# Tuning a minibinder against an ArsR-type protein

The target was an HTH arsR-type domain-containing protein from Candidatus Woesearchaeota, or possibly one domain of it, and the binder was an 81-residue helical miniprotein.

Target sequence: MQMSAKQTPKQTLASARHSPRMLAAFYKALGDEQRLAILRQLAQQGEQCICDIAHSLGRDQSVAYRHIRMLEAAGLVLTRKDGPYLLCRIAPGAKKHLEEPPCLKASRRR

Starting binder: SKKERKEFLKEQIKQAKKAFKNVSPEAVELLQKLLEVLESGDEKKKEEVVKEVKERAKEIAKKRHPFIARFLMELAEEVLQ

This is the structural model for those sequences.
Amino acid sequence: MQMSAKQTPKQTLASARHSPRMLAAFYKALGDEQRLAILRQLAQQGEQCICDIAHSLGRDQSVAYRHIRMLEAAGLVLTRKDGPYLLCRIAPGAKKHLEEPPCLKASRRR
Amino acid sequence: SKKERKEFLKEQIKQAKKAFKNVSPEAVELLQKLLEVLESGDEKKKEEVVKEVKERAKEIAKKRHPFIARFLMELAEEVLQ
Repeated sequence: MQMSAKQTPKQTLASARHSPRMLAAFYKALGDEQRLAILRQLAQQGEQCICDIAHSLGRDQSVAYRHIRMLEAAGLVLTRKDGPYLLCRIAPGAKKHLEEPPCLKASRRR
Repeated sequence: SKKERKEFLKEQIKQAKKAFKNVSPEAVELLQKLLEVLESGDEKKKEEVVKEVKERAKEIAKKRHPFIARFLMELAEEVLQ
């Protein structure tokens, strides 16, 4: 999962600094308690369908979907379809920041 | 240009402060420090503030906002450049 977004076009947190649109998407995505709760749920429970996310938030699926789109635009979440289900998970590169930020600990900017 | 990049960063910091106001007062404080040092133009002070922001962002990560902390660390590095 990590291969597509993080290895070449820098769709990680690091690449958000190099694009005005991506930087804004990033801080907007993190500026909401429900989106932070979604991130914690996905981190704790792994891949979830959007219906379970909506249920946990106490919101309908369209609201959950809007939150997921914002998290996806920020590179924090990936989605995939599995038949009729939309499955959501923490993007692999973003998962590293739940414990330590390893890839940007170098003293010098790259 | 360097002047355009500086104005862009200042605007992004202001917007990030608004975004984080109700989720992390600590993040708002650190963003304000970055804004002030950008406005001052003092290169030596930039290095000091960036180091402080990175160190304090580690505490934000421990409290439960690791993605906000990562944003702060990366933004601080952009300010340093």

The site was a largely helical surface that included target Leu23, Phe26, Tyr27, Leu30, Leu39 and Leu98, with Arg17 and Arg40 at its margins. Binder helix 1 ran across target Tyr27, while helix 4 presented Phe67, Ile68 and Phe71. All structures and binding effects here were computed, not measured, and may be mistaken.

Each mutant was made from the working design, meaning the best design so far, and compared with it.

## The faces of helices 1 and 4

With methionine in place of Phe8 and alanine in place of Gln12, the first mutant scored below the starting binder. Phe8 had rested against target Pro20 and Leu23, while Gln12 had met Leu23 and hydrogen-bonded to Tyr27. Their replacements only grazed the target, and binder Phe71 also lost Leu23. Either change could have loosened this patch.

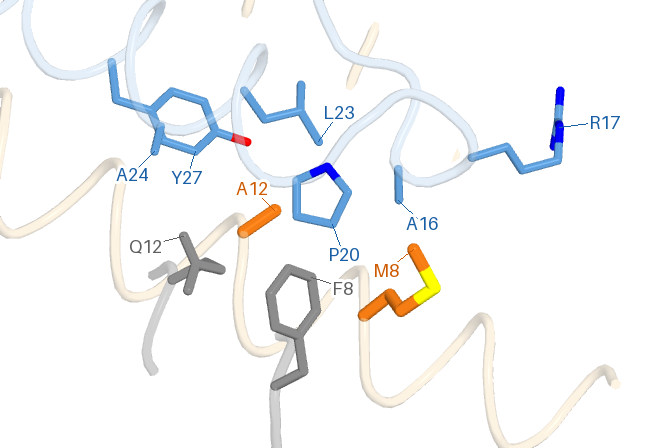
Methionine in place of Phe8 and alanine in place of Gln12, with old side chains gray, new ones orange and target residues, including Pro20, Leu23 and Tyr27, blue. Only one of the repeated predictions is pictured each time, with dashes for its possible hydrogen bonds; the text follows the consensus of the predictions, so the two can differ.

Serine in place of Ile68, together with arginine in place of Glu78, ranked far lower. Ile68 had covered target Leu30, whereas Glu78 had only brushed target His18. The mutant could not be placed reliably on the target. A small polar serine may have been a poor partner for leucine, but the arginine could also have contributed.

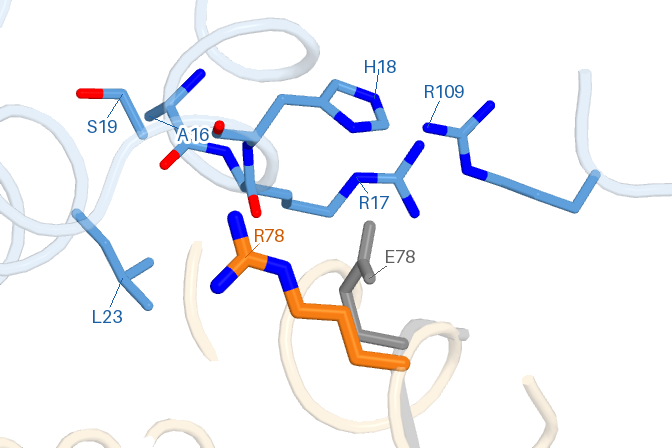
Arginine in place of Glu78, overlaid on the earlier pose near target Arg17 and His18.

A mutant with leucine in place of Phe20 and tryptophan in place of Arg70 came out ahead in the prediction. Leu20 kept target Leu30 but gave up Tyr27 and Gly31. Trp70 stayed against target His97, added a hydrogen bond to it and reached Pro102. An indole offers both a broad surface and a hydrogen-bond donor, a plausible source of the gain, although neither change was tested alone. Both entered the working design.

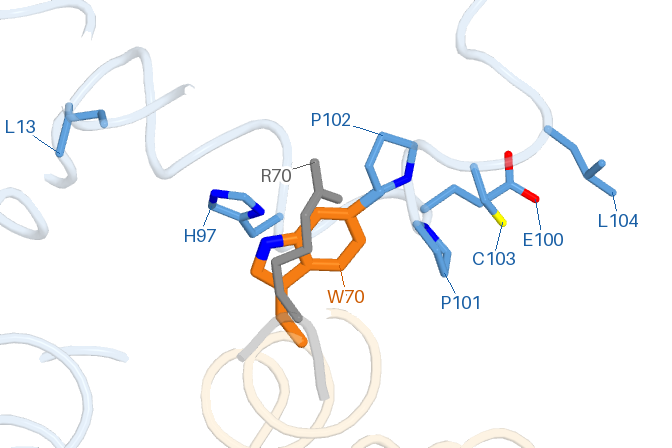
Tryptophan in place of Arg70, with target Leu13, His97 and Pro102.

## The turn between helices 3 and 4

Tyrosine in place of Arg64 made predicted binding stronger. The arginine had held its positive charge close to target Arg40. Tyrosine removed that pairing and made a backbone hydrogen bond to Arg40, while binder His65 gained contact with target Leu39. Because a backbone bond needs no particular side chain, relief of charge repulsion seemed the likelier explanation. Tyr64 was carried forward.

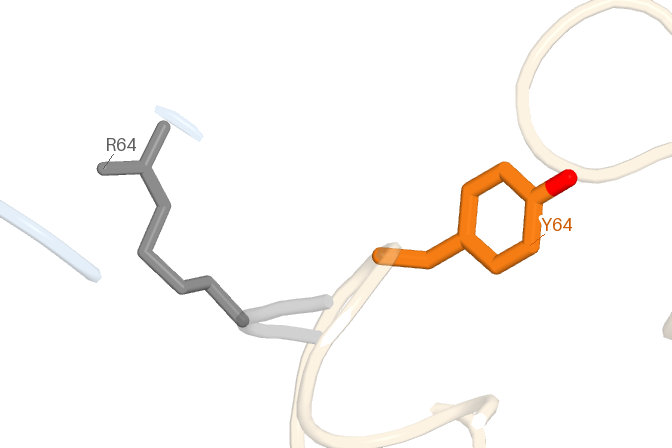
Tyrosine in place of Arg64, with the old binder overlaid on the new pose.

Tyrosine in place of His65 and threonine in place of Pro66 together scored far below the working design. Position 65 kept target Leu36 but lost Leu39. Position 66 left target Leu98 for Glu99 and a hydrogen bond to the backbone of His97. Binder Tyr64 also lost its bond to Arg40, and Phe67 and Trp70 lost target Ala94 and Phe26, respectively. New contacts around target Lys96 and Pro101 apparently could not make up for the lost hydrophobic packing.

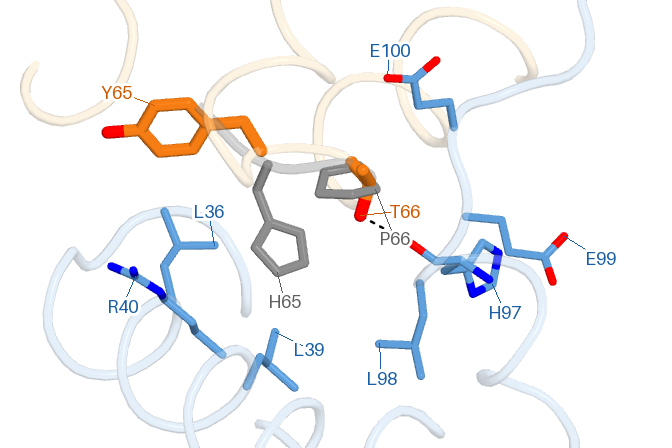
Tyrosine in place of His65 and threonine in place of Pro66, with target Leu36, Leu39, His97 and Leu98.

## Around target Tyr27 and Leu39

The mutant carrying isoleucine in place of Gln12 ranked lower. Isoleucine still touched target Tyr27, but lost glutamine's hydrogen bond to it and the contact with Leu23. Even on a greasy surface, the reach and polar tip of glutamine seemed to be worth more than added hydrophobicity.

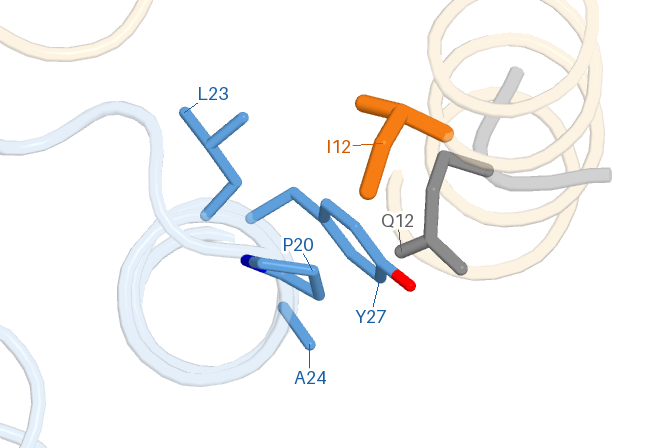
Isoleucine in place of Gln12, beside target Leu23 and Tyr27.

With alanine in place of Gln15 and serine in place of Ala69, predicted binding was much weaker. Gln15 had lain against target Tyr27, and Ala69 had scarcely reached target Pro102. No dependable binding arrangement emerged, so the cause remained unclear. Less cover for Tyr27 was one possibility, and serine's lower tendency to form helices was another.

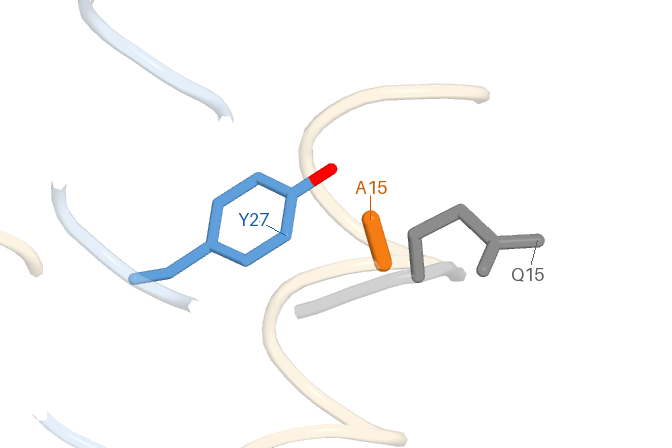
Alanine in place of Gln15, overlaid on the earlier pose beside target Tyr27.

Asparagine in place of His65 came out behind in the prediction. The binder shifted, and position 65 again held target Leu36 while losing Leu39. Binder Phe67 gained target Ile90 and Trp70 made a hydrogen bond to His97, without rescuing the mutant. Since both a larger and a smaller replacement lost Leu39, histidine probably had a shape well suited to this loop.

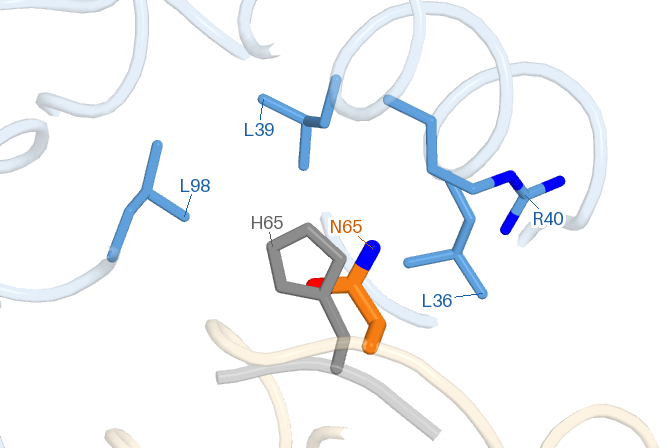
Asparagine in place of His65, near target Leu36 and Leu39.

Alanine in place of Phe8, paired with asparagine in place of Glu74, ranked much lower. In the working design, Phe8 had touched target Pro20 and Glu74 had no consistent partner. The mutant's position on the target was uncertain. Removing the large ring may have cost packing, while asparagine may have destabilized helix 4.

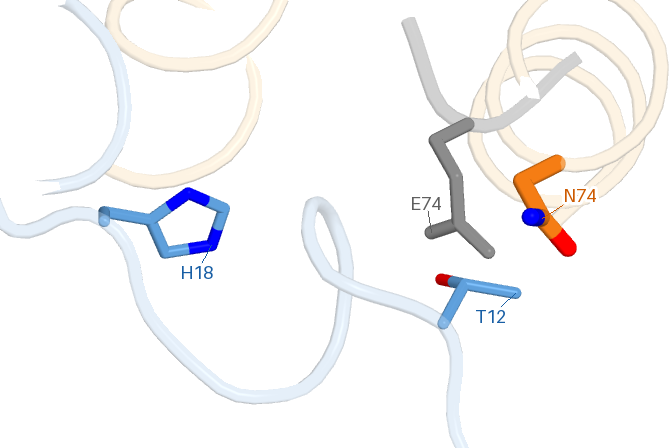
Asparagine in place of Glu74, with target Thr12 and His18.

Glycine in place of Ala19 scored far below the working design. Alanine's methyl group had sat against target Tyr27, which glycine only skimmed. Binder Gln12 also lost its hydrogen bond to Tyr27, and Val23 lost target Glu33 and Leu36. Glycine makes helices more flexible, which may explain how removing one methyl group disturbed contacts on both sides of it.

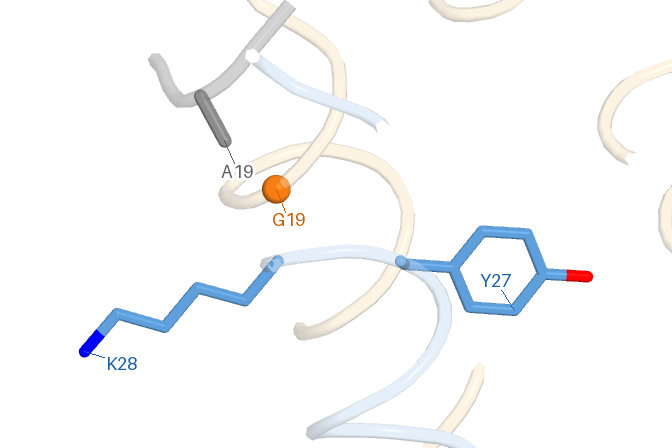
Glycine in place of Ala19, beside target Tyr27 and Lys28.

## The target's Arg17 edge and nearby aromatic patch

With leucine in place of Glu78, the mutant ranked higher and became the working design. Glutamate had made no lasting target contact, leucine only brushed target Arg17, and binder Val23 lost target Glu33. These contacts did not explain the gain.

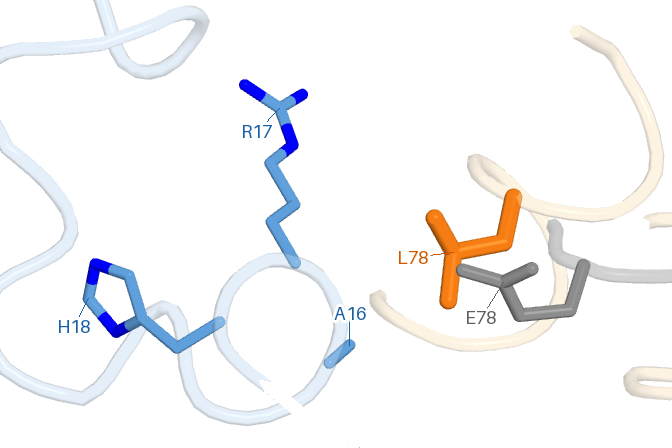
Leucine in place of Glu78, near target Arg17 and His18.

Methionine in place of Ala19 and asparagine in place of Phe71 left predicted binding far weaker. Both original residues had touched target Tyr27, and Phe71 had also spanned Leu23 and Phe26. The mutant gave no trustworthy model of the complex. Methionine may have crowded a tight spot, asparagine may have left the hydrophobic patch uncovered, or both.

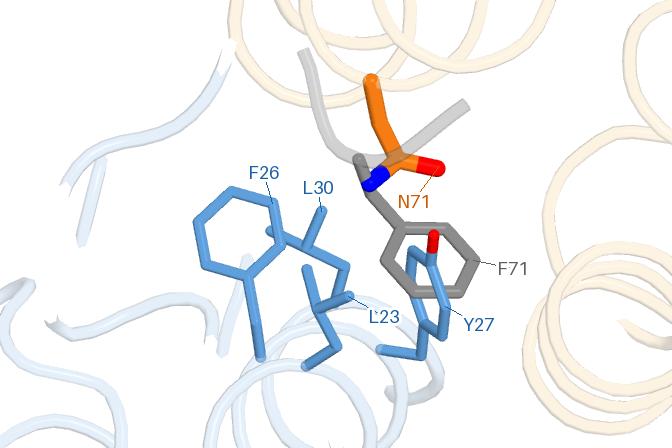
Asparagine in place of Phe71, with target Leu23, Phe26, Tyr27 and Leu30.

A mutant with glutamate in place of Gln15 and lysine in place of Gln81 scored about level with the working design and was not kept. Glutamate, close to glutamine in shape, preserved the contact with target Tyr27. Position 81 lost only a glancing contact with target Arg17, and binder Val23 regained target Glu33. Shape may have mattered more than charge at position 15.

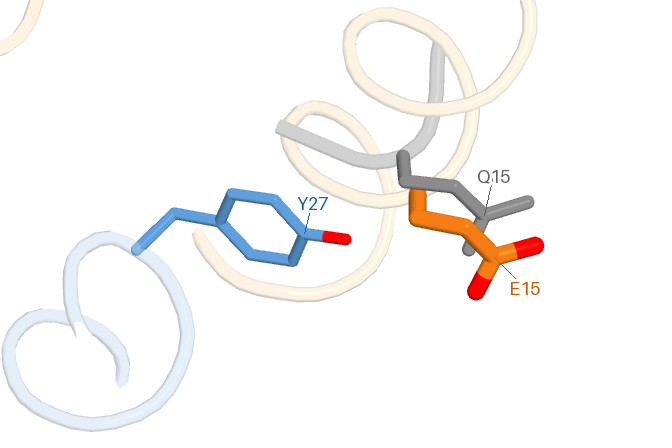
Glutamate in place of Gln15, beside target Tyr27.

Methionine in place of Phe8, this time with serine in place of Lys58, left predicted binding essentially unchanged, and neither change was adopted. Met8 retained target Pro20 but not Leu23, while position 58 remained at the fringe of target Leu104. This tolerance hinted that losing Gln12 had been the first mutant's main problem, although the surrounding sequence differed.

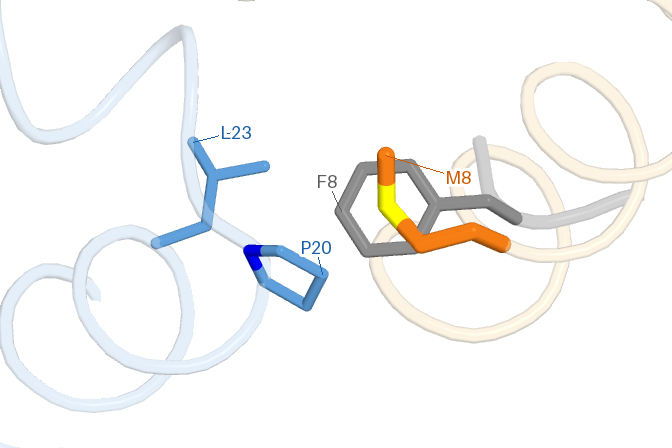
Methionine in place of Phe8, with target Pro20 and Leu23.

Arginine in place of Gln12, combined with glutamate in place of Phe71, came out far behind in the prediction. Arg12 kept glutamine's contacts but sat near the like charge of target Arg17. Glu71 formed a salt bridge with Arg17 and a hydrogen bond to Tyr27, yet lost Leu23. The binder shifted, gaining other hydrogen bonds while shedding contacts with target Pro20, Leu39 and Ala94. The new polar bonds probably could not repay the cost of putting charge into a hydrophobic patch.

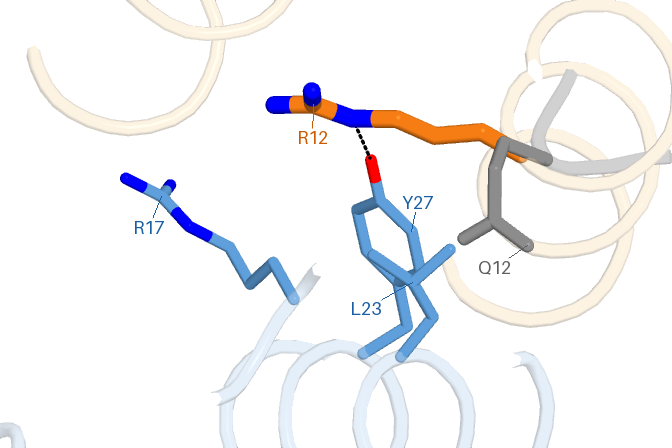
Arginine in place of Gln12 near target Arg17, Leu23 and Tyr27, with the old binder overlaid on the new pose.

Asparagine in place of the binder's Ala16 ranked far lower. Alanine had fitted against target Tyr27, and the mutant had no convincing bound position. A larger, polar side chain probably lacked room there.

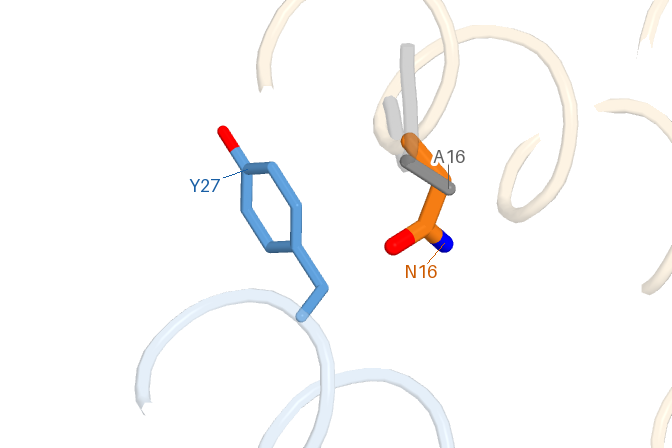
Asparagine in place of binder Ala16, beside target Tyr27.

## The interface as a whole

The best design carried leucine in place of Phe20, tyrosine in place of Arg64, tryptophan in place of Arg70 and leucine in place of Glu78. It ranked far higher than the starting binder, and its interface was predicted with confidence.

Final binder: SKKERKEFLKEQIKQAKKALKNVSPEAVELLQKLLEVLESGDEKKKEEVVKEVKERAKEIAKKYHPFIAWFLMELAELVLQ

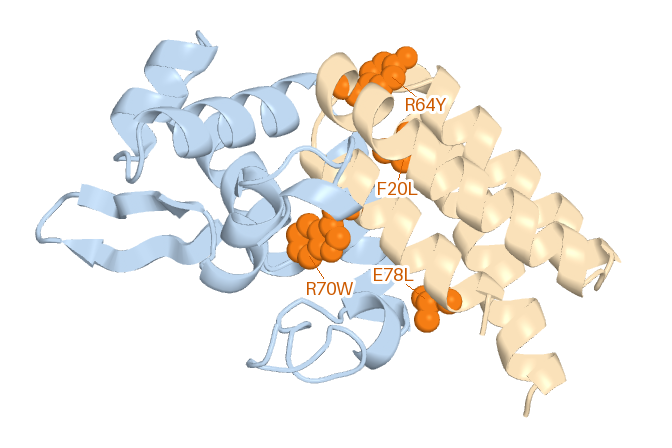
The final complex, with the target pale blue, the binder pale orange and side chains that differ from the start as orange spheres.

The predictions favored a binder that closely surrounded target Tyr27. That meant a hydrogen-bonding glutamine at binder position 12, glutamine or the similarly shaped glutamate at 15, small alanines at 16 and 19, and phenylalanine at 71. A sizeable hydrophobic residue at 8 covered target Pro20, and binder Leu20 and Ile68 met target Leu30.

Alongside that patch, they favored aromatic rings at binder positions 67 and 70. In the final model, Phe67 lay among target Leu30, Leu39, Leu76, Ile90 and Leu98, and Trp70 rested against target Leu13, Phe26, Leu76, Ala94 and His97. Histidine was preferred at 65, uncharged tyrosine at 64 near target Arg40 and, for unclear reasons, leucine at 78.

The predictions argued against positive charge beside the target's arginines, and against glycine or added bulk where the alanines faced Tyr27. On the evidence of paired changes, they also disfavored polar replacements for binder Ile68 and Phe71, even when new hydrogen bonds formed.